# Fitting an antibody Fv to a bacterial MmcQ-like protein

The surface covered by this Fv was mostly helical: a long, charge-rich stretch near the C-terminus of a bacterial MmcQ-like protein, with a shorter helix beside it. All structures and outcomes here were computed, with each design judged on its predicted interface and never in an assay.

Target sequence: MNTQQAKDLCNSFPAAVEALHGPPSNILTYTVGGKHFAWFKTSEPEQWRFSFRATPERFLELTGMPGVKPARFMARYHWVTIVNVRAFPEDYLRELVQWSYERALASLSKTRQRALLAAIQA

Starting Fv: VH: EVQLVESGGGLVQPGGSLRLSCAASGFTISPYAMHWVRQAPGKGLEWVASIDLNYGNTYYADSVKGRFTISADTSKNTAYLQMNSLRAEDTAVYYCARNLGKYLATFYFYYWGQGTLVTVSS VL: DIQMTQSPSSLSASVGDRVTITCRASQSIYGSLAWYQQKPGKAPKLLIYSESLLISGVPSRFSGSRSGTDFTLTISSLQPEDFATYYCQQSSSYLKYWVTFGQGTKVEIK

Here is the predicted structure of the unmutated complex.
Amino acid sequence: MNTQQAKDLCNSFPAAVEALHGPPSNILTYTVGGKHFAWFKTSEPEQWRFSFRATPERFLELTGMPGVKPARFMARYHWVTIVNVRAFPEDYLRELVQWSYERALASLSKTRQRALLAAIQA
Amino acid sequence: EVQLVESGGGLVQPGGSLRLSCAASGFTISPYAMHWVRQAPGKGLEWVASIDLNYGNTYYADSVKGRFTISADTSKNTAYLQMNSLRAEDTAVYYCARNLGKYLATFYFYYWGQGTLVTVSS
Amino acid sequence: DIQMTQSPSSLSASVGDRVTITCRASQSIYGSLAWYQQKPGKAPKLLIYSESLLISGVPSRFSGSRSGTDFTLTISSLQPEDFATYYCQQSSSYLKYWVTFGQGTKVEIK
């Protein structure tokens, strides 16, 4: 999967919102109901590194893989960074990002979850 | 309204073949994943096969790999399960299911058909 | 292969009781777990996906949670219409996505 395909994946989730943030963060974020589930770094030297949340168990396994690091400042929340999405197994990446999206959705109030879940089930 | 209607079940001898159909209405099967799940009489649920209609990827349980083939004809809005080299342990009600949402990599079976009975017996 | 072991295999409870059904994964999964309800002669019905996300129209007395490899379905106040068999289901990819159901838990109303 290339960078554009990973962006397309993030945008494919119901009610996903893409937002570009300039300095100082320089990130392209993906949220559902205002909760982050993924982002890209947009500036050098780390341009297009891709970050998302994992389970505590998967965090340990993933950060042991080549090209996968704890996300800066977010490692205690089990966020990981994929250095190069082209080098990562595509089917596995789709599942990991979907899980991150679902956790963001699950963190919302029950009322907001029900509204957004109706859109998913359509 | 969303409906899935299975057909093609029946009595067949061991070593025989059967083709199941799942006609969908109320939605377009692409780009959903479509699934077959079976239930032997008085037993639990067993996943059989899935097709991701966005990418055309197919997935099989080890118990059926090499014997069963999942496919779809998007022009007929229909998924199929070709079952070859049938065995007594393949006797079950076969349900067709649609995945919860579009483009989702993880399989959650949201819409189900009524099921069609396949009996493999001498 | 990931095996899902449900407990108990059956239970009896009264209307209004708190009911808990547990599903244990044989290895770590990243929470791609669903709960289904099945009544006799009917197709299964998806109640909960991704551990805890409730399907629209499912009563709020149903909830799902996770602790490590243990996943729990809770019915906070059992109702007569909750008489059914319940299944957990994992969908884990870890380079080989496998779909596995638990063996089921039959809930009977006293």

HC and LC mark the binder's heavy and light chains, each numbered sequentially, and residues without a chain label belong to the target. At the start, CDR-H3 lay against R94, E95 and Q98, CDR-L2 met E102 and R103, and the other LC loops reached R58 and E61. Each design was built on and compared with the reference, meaning the best design up to that point.

## CDR-H3 and CDR-L2

HC Y103->A/T106->I ranked higher than the starting Fv and became the reference. HC Y103 had rested on S12, while alanine only brushed F13 and Q98. At HC 106, isoleucine gave up threonine's side-chain hydrogen bond to Q98, kept the backbone one, and settled against E95 and Q98. HC L100 also gained contact with Q121, and HC Y108 with E102. Polar helix residues have carbon-rich stems that can suit an isoleucine, although neither swap was tested alone.

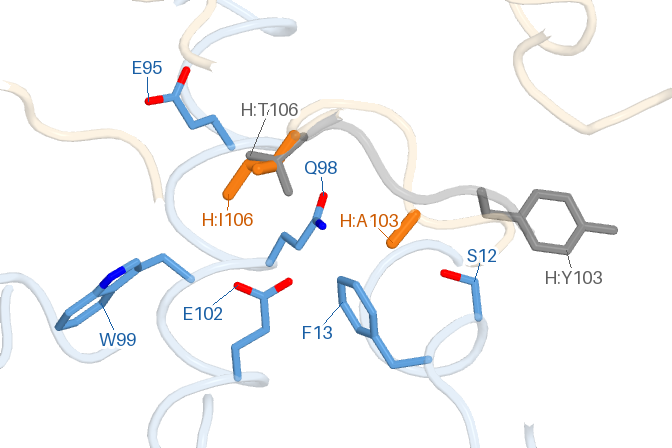
HC T106->I and Y103->A near target S12, F13, E95 and Q98, with old side chains in gray, new ones in orange and target residues in blue. Each close-up shows one of several predicted models, with close polar atoms joined by dashes; the text follows the consensus of the predictions, so the two can differ.

HC A103->H/LC I55->Y was predicted to impair binding and was not kept. The histidine only grazed S12, and the tyrosine made less contact with Q121 than isoleucine had. HC L100 and LC S56 also lost their hold on Q121. The larger rings found no firm partners, and the tyrosine may have disturbed its neighbors.

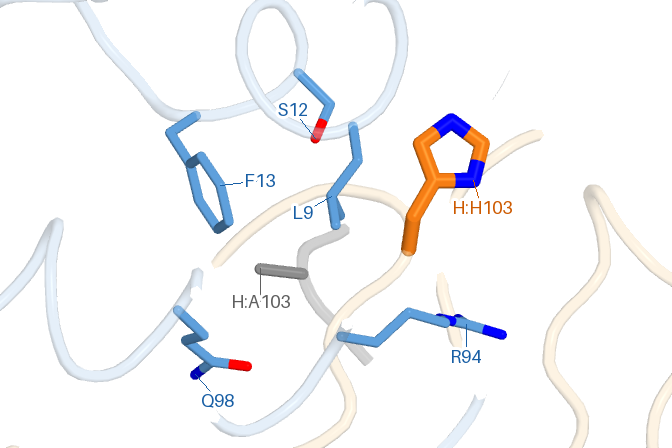
HC A103->H beside target S12, F13 and Q98.

## The light-chain loops along the long helix

With LC G31->A/S50->D/L53->I, the Fv was far less likely to bind, by the model, and the reference stood. The variant could not be placed reliably, so only the old contacts offer clues. LC G31 had been near E95, LC S50 had hydrogen-bonded to E102 and R103, and LC L53 had covered E102, L105 and A106. An aspartate beside E102 could be repelled, but any of the swaps might have contributed.

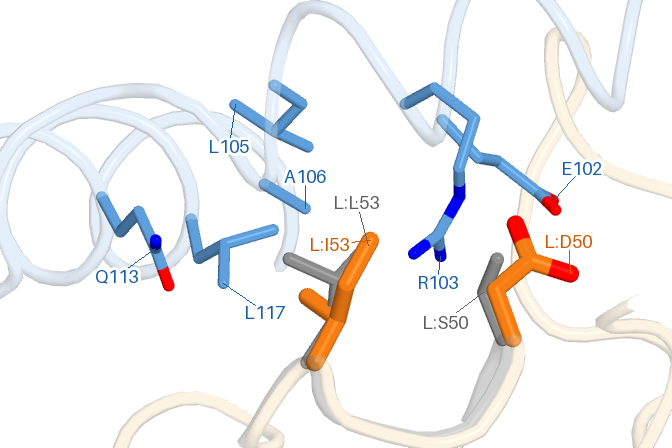
LC S50->D and L53->I, overlaid on the reference pose near target E102, R103, L105 and A106.

The calculation strongly disfavored HC A105->R/LC G31->M/I55->Q, which was dropped. Its docking was too uncertain to read. HC A105 had sat against R94 and E95, with its backbone bonded to Q98. Arginine there would plausibly be crowded and would bring positive charge close to R94. Methionine at LC 31 also added bulk near E95, while LC 55 lost the isoleucine that had met Q121.

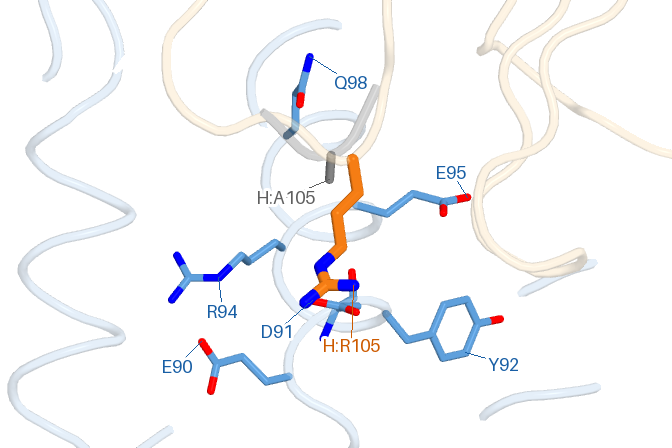
HC A105->R, overlaid on the reference pose among target R94, E95 and Q98.

LC I55->V ranked about level with the reference, which stayed in place. Isoleucine had leaned on Q121, whereas the shorter valine only skimmed L117 and Q121. A backbone hydrogen bond appeared between LC Y30 and W99. Close packing at LC 55 seemed to matter little.

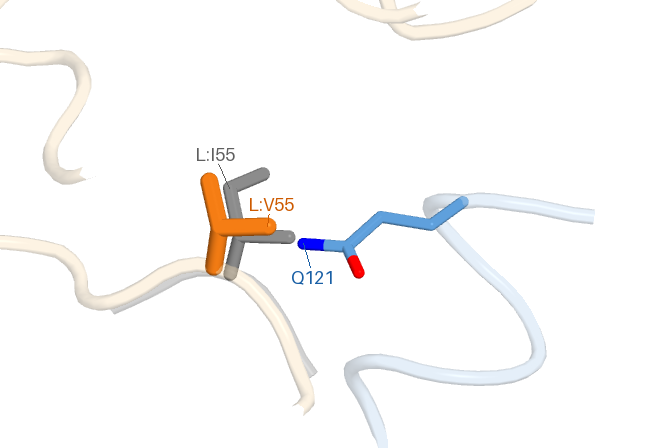
LC I55->V next to target Q121.

LC L53->D/Y94->W ranked far worse and was discarded. No trustworthy complex emerged. Aspartate put a negative charge where leucine had covered L105, A106 and the acidic E102. LC Y94 had hydrogen-bonded to E61 and lain against Y92, and tryptophan is wider and lacks the hydroxyl. Either mismatch could have been responsible.

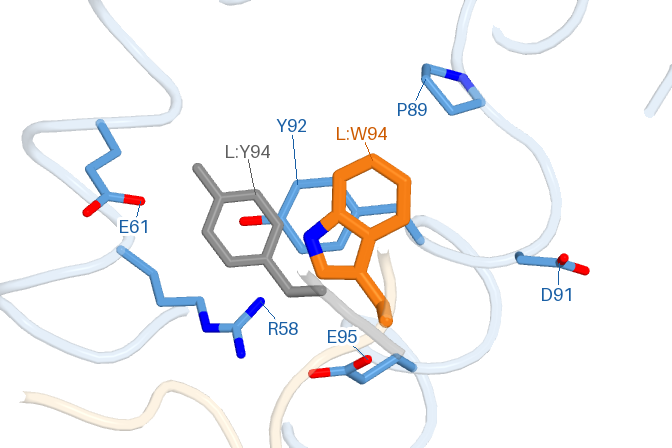
LC Y94->W, overlaid on the reference pose near target E61, Y92 and E95.

## CDR-L1 and the short helix

LC I29->S was predicted to improve binding, so it joined the reference. The isoleucine had made no lasting contact with the target, and serine came only lightly against R58 and E61. Nearby, LC S92 gained a hydrogen bond to R58 as LC Y30 stopped packing against it. This position usually supports CDR-L1 from within, so a smaller residue may have let the loop settle differently.

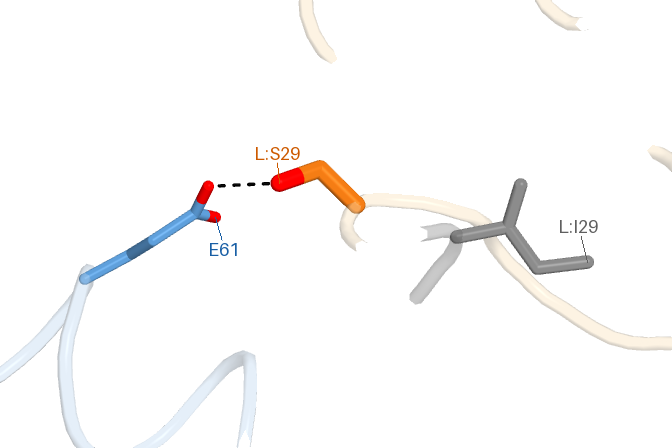
LC I29->S near target E61, with the earlier binder overlaid on the new pose.

LC Y30->A ranked higher than that reference and replaced it. The tyrosine had been bonding to R58 through its backbone, and alanine kept just a faint contact there. The contacts do not explain the gain, though the ring was evidently dispensable by this stage.

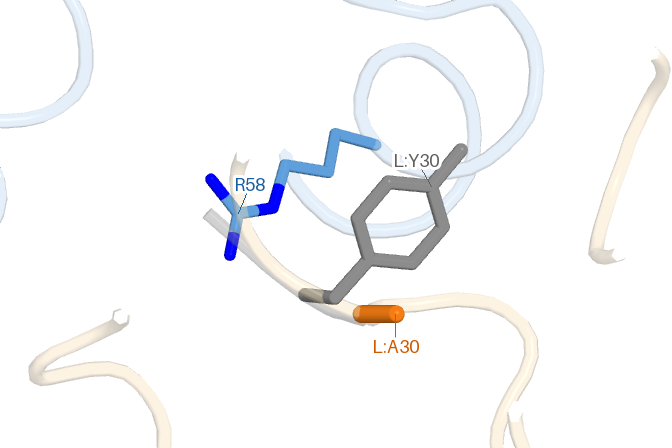
LC Y30->A beside target R58.

## The patch from R94 to R103

HC I106->N/LC S32->V/S92->D was predicted to impair binding severely and was set aside. The model found no dependable placement. HC I106 had by then spanned E95, Q98 and W99, a surface that asparagine would probably cover less well. LC S92 had hydrogen-bonded to R58 and E95, so aspartate risked repulsion from the glutamate. Valine added bulk at LC 32, close to W99 and E102. Their separate effects remained unknown.

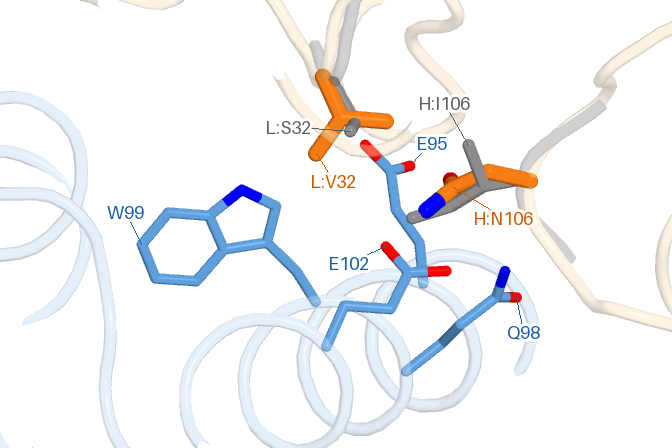
HC I106->N and LC S32->V, overlaid on the reference pose by target E95, Q98, W99 and E102.

On its own, LC S50->M ranked far lower and was not carried forward. Methionine lay against W99, E102 and R103, but serine's hydrogen bonds to E102 and R103 were gone. The neighboring LC E51 also lost its hydrogen bond to W99 and its salt bridge with R103. The likely lesson is that a small hydroxyl fits this polar network, and extra nonpolar contact cannot replace it.

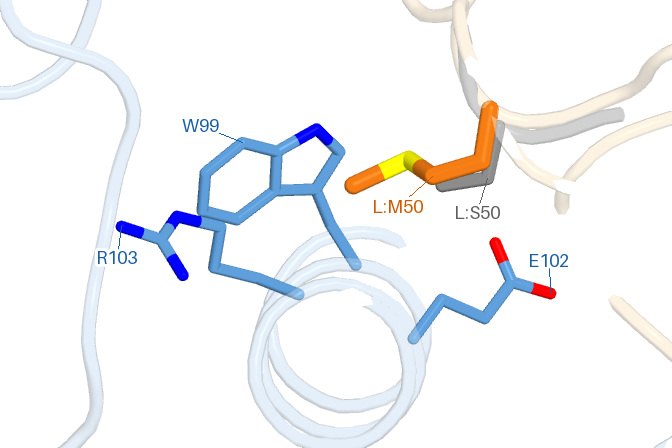
LC S50->M against target W99, E102 and R103.

HC Y55->D/LC G31->Q/S50->Q left the Fv much less likely to bind, by the model, and the reference was retained. The predicted arrangement was unreliable. HC Y55 had offered R94 both a ring and a hydrogen bond, and aspartate removed the ring despite its complementary charge. Glutamine can form hydrogen bonds, but may have been too long for LC 50, or for the space LC G31 occupied by R58 and E95.

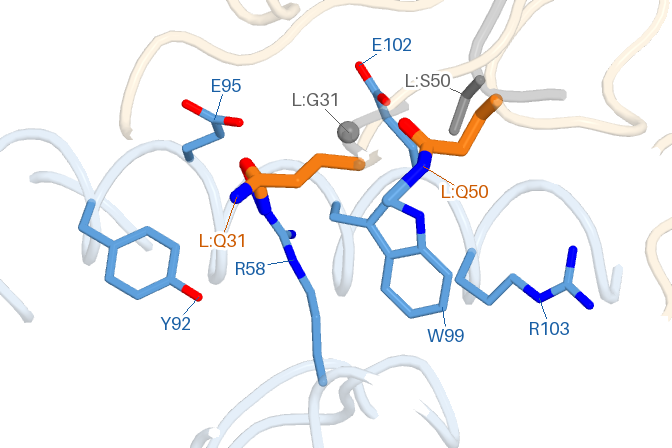
LC S50->Q and G31->Q near target R58, E95, W99, E102 and R103.

## The target's C-terminal helix

The calculation favored LC L54->Q/I55->N/L95->P, making it the new reference. None of the replaced residues had a steady target contact in the preceding design. Afterwards LC Q54 and N55 just reached L117, and LC P95 stayed clear. The main gains were on the other chain: HC Y32 and R98 hydrogen-bonded to the backbone of Q121, and HC Y111 also bonded to that residue. LC S92 lost its bond to R58, and LC L53 came off E102. The benefit seems to have been indirect and cannot be assigned to one swap.

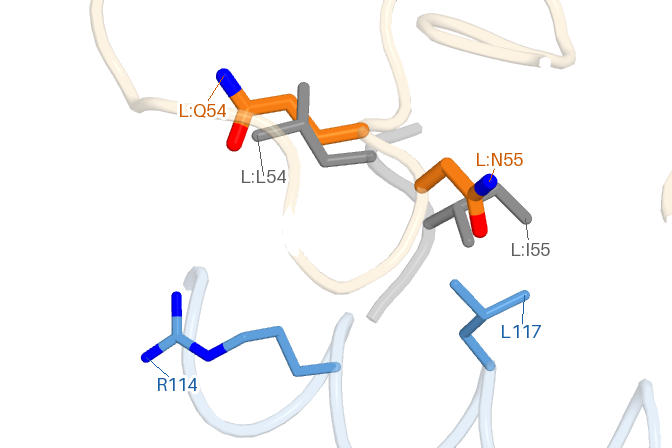
LC L54->Q and I55->N near target R114 and L117.

HC Y32->V/L100->Y/G101->Y ranked far below the reference and was rejected. The tyrosine at HC 100 still met I120, as leucine had. The one at HC 101 reached P14 and Q98 and hydrogen-bonded to E102, much more than glycine had managed. However, valine lost HC Y32's bonds to the backbone of Q121 and A122. The bonds from HC R98 to Q121, HC A105 to Q98 and HC Y59 to D91 also disappeared. The new contacts apparently did not compensate.

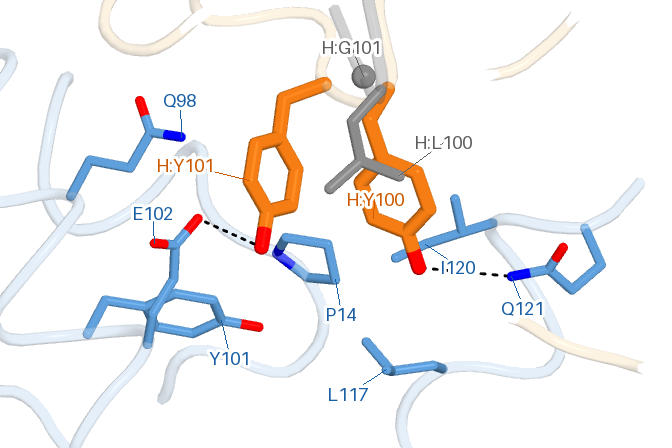
HC G101->Y and L100->Y among target P14, Q98, E102, I120 and Q121.

HC L100->W was disfavored by the calculation, so the leucine stayed. It had rested on I120, while tryptophan made only glancing contact with P14 and L117. HC Y32 and R98 lost their bonds to the target's terminal backbone. As may have happened with tyrosine here, a large ring probably disturbed the seating of the helix end.

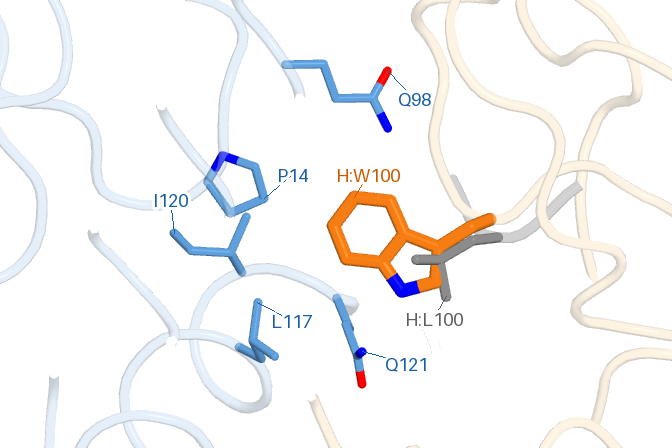
HC L100->W near target P14, L117, I120 and Q121.

## CDR-L2 and CDR-L3

For LC L53->V/Y97->L, the model predicted a large loss of binding, and neither swap was kept. LC L53 had covered L105, A106 and Q113, but valine reached only A106. LC Y97 had lain against D91, and leucine made no stable contact. HC Y59 also lost its bond to D91, and HC Y32 and R98 theirs to Q121. Both replacements seem to have been too short.

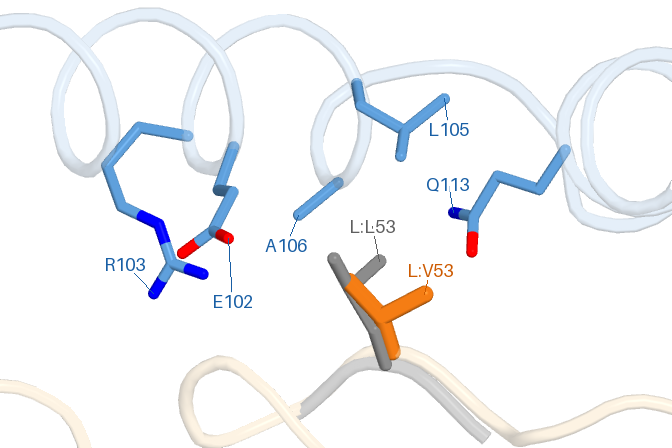
LC L53->V near target L105, A106 and Q113.

LC S50->A/L53->R/S56->T ranked much worse, leaving the reference unchanged. Alanine still touched E102 but lacked serine's hydrogen bonds to E102 and R103. Arginine lay along L105 and L117 and bonded to Q113, but left A106. Threonine lost LC S56's faint contact with L117, and HC contacts with I120 and Q121 fell away. The result fits a need for serine at LC 50, without isolating it.

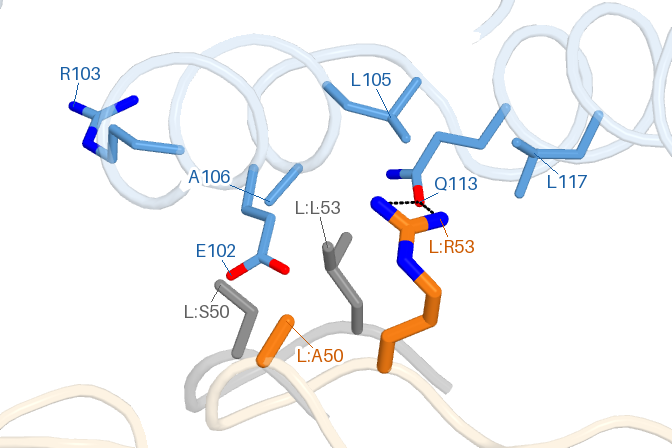
LC L53->R and S50->A beside target E102, R103, L105, Q113 and L117.

LC S91->R was strongly disfavored and was not adopted. Like serine, arginine only grazed E95, and no salt bridge formed. LC N55 gained a bond to Q121, but HC A105 came away from R94 and HC Y32 released the terminal backbone. This position usually lies close to CDR-H3, so the long side chain may have displaced that loop.

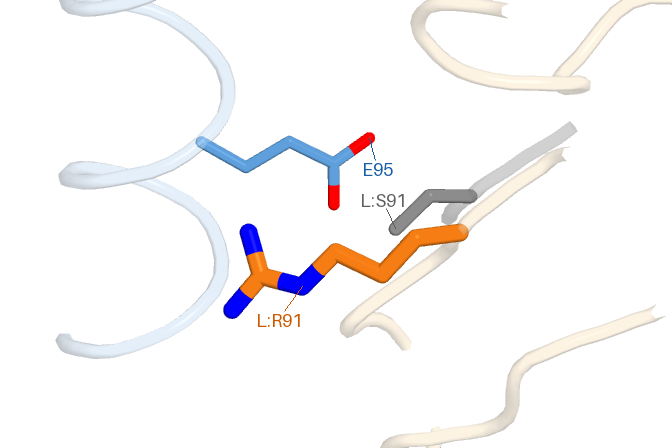
LC S91->R near target E95.

## The whole interface

The best design overall combined HC Y103->A/T106->I with LC I29->S/Y30->A/L54->Q/I55->N/L95->P. It ranked far higher than the starting Fv, and its interface was predicted with confidence.

Final Fv: VH: EVQLVESGGGLVQPGGSLRLSCAASGFTISPYAMHWVRQAPGKGLEWVASIDLNYGNTYYADSVKGRFTISADTSKNTAYLQMNSLRAEDTAVYYCARNLGKALAIFYFYYWGQGTLVTVSS VL: DIQMTQSPSSLSASVGDRVTITCRASQSSAGSLAWYQQKPGKAPKLLIYSESLQNSGVPSRFSGSRSGTDFTLTISSLQPEDFATYYCQQSSSYPKYWVTFGQGTKVEIK

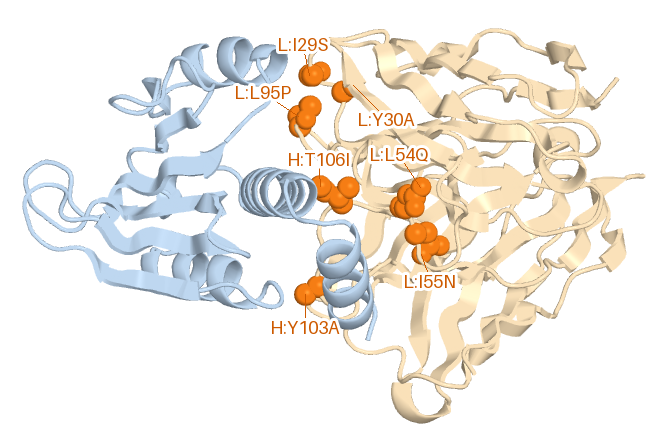
The final complex, with the target in pale blue, the binder in pale orange and side chains that differ from the start as orange spheres.

## What this target wants from a binder

Along the long helix, the predictions favored a small HC A105 against R94 and E95, with nonpolar HC I106 spanning E95, Q98 and W99. Both bonded to Q98 through their backbones. Beside them, the hydroxyl of LC S50 served E102 and R103, and acidic LC E51 paired with R103. Every design replacing LC S50 ranked far lower, although only methionine was tested alone.

At the C-terminal end, the predictions favored leucine at HC 100 against I120, with HC Y32, R98 and Y111 supplying hydrogen bonds around Q121. LC L53 covered L105 and A106, and tyrosines at HC 55, HC 59 and LC 97 met R94 or D91. LC Y94 lay over M65, P89 and Y92. Evidence for these came from contacts or combined swaps, apart from HC 100.

Small residues were favored at LC 29 and 30, near R58. The calculations argued against a large ring at HC 100 and arginine at LC 91. Less directly, they also argued against enlarging LC G31 or HC A105, and against putting acids next to E95 or E102.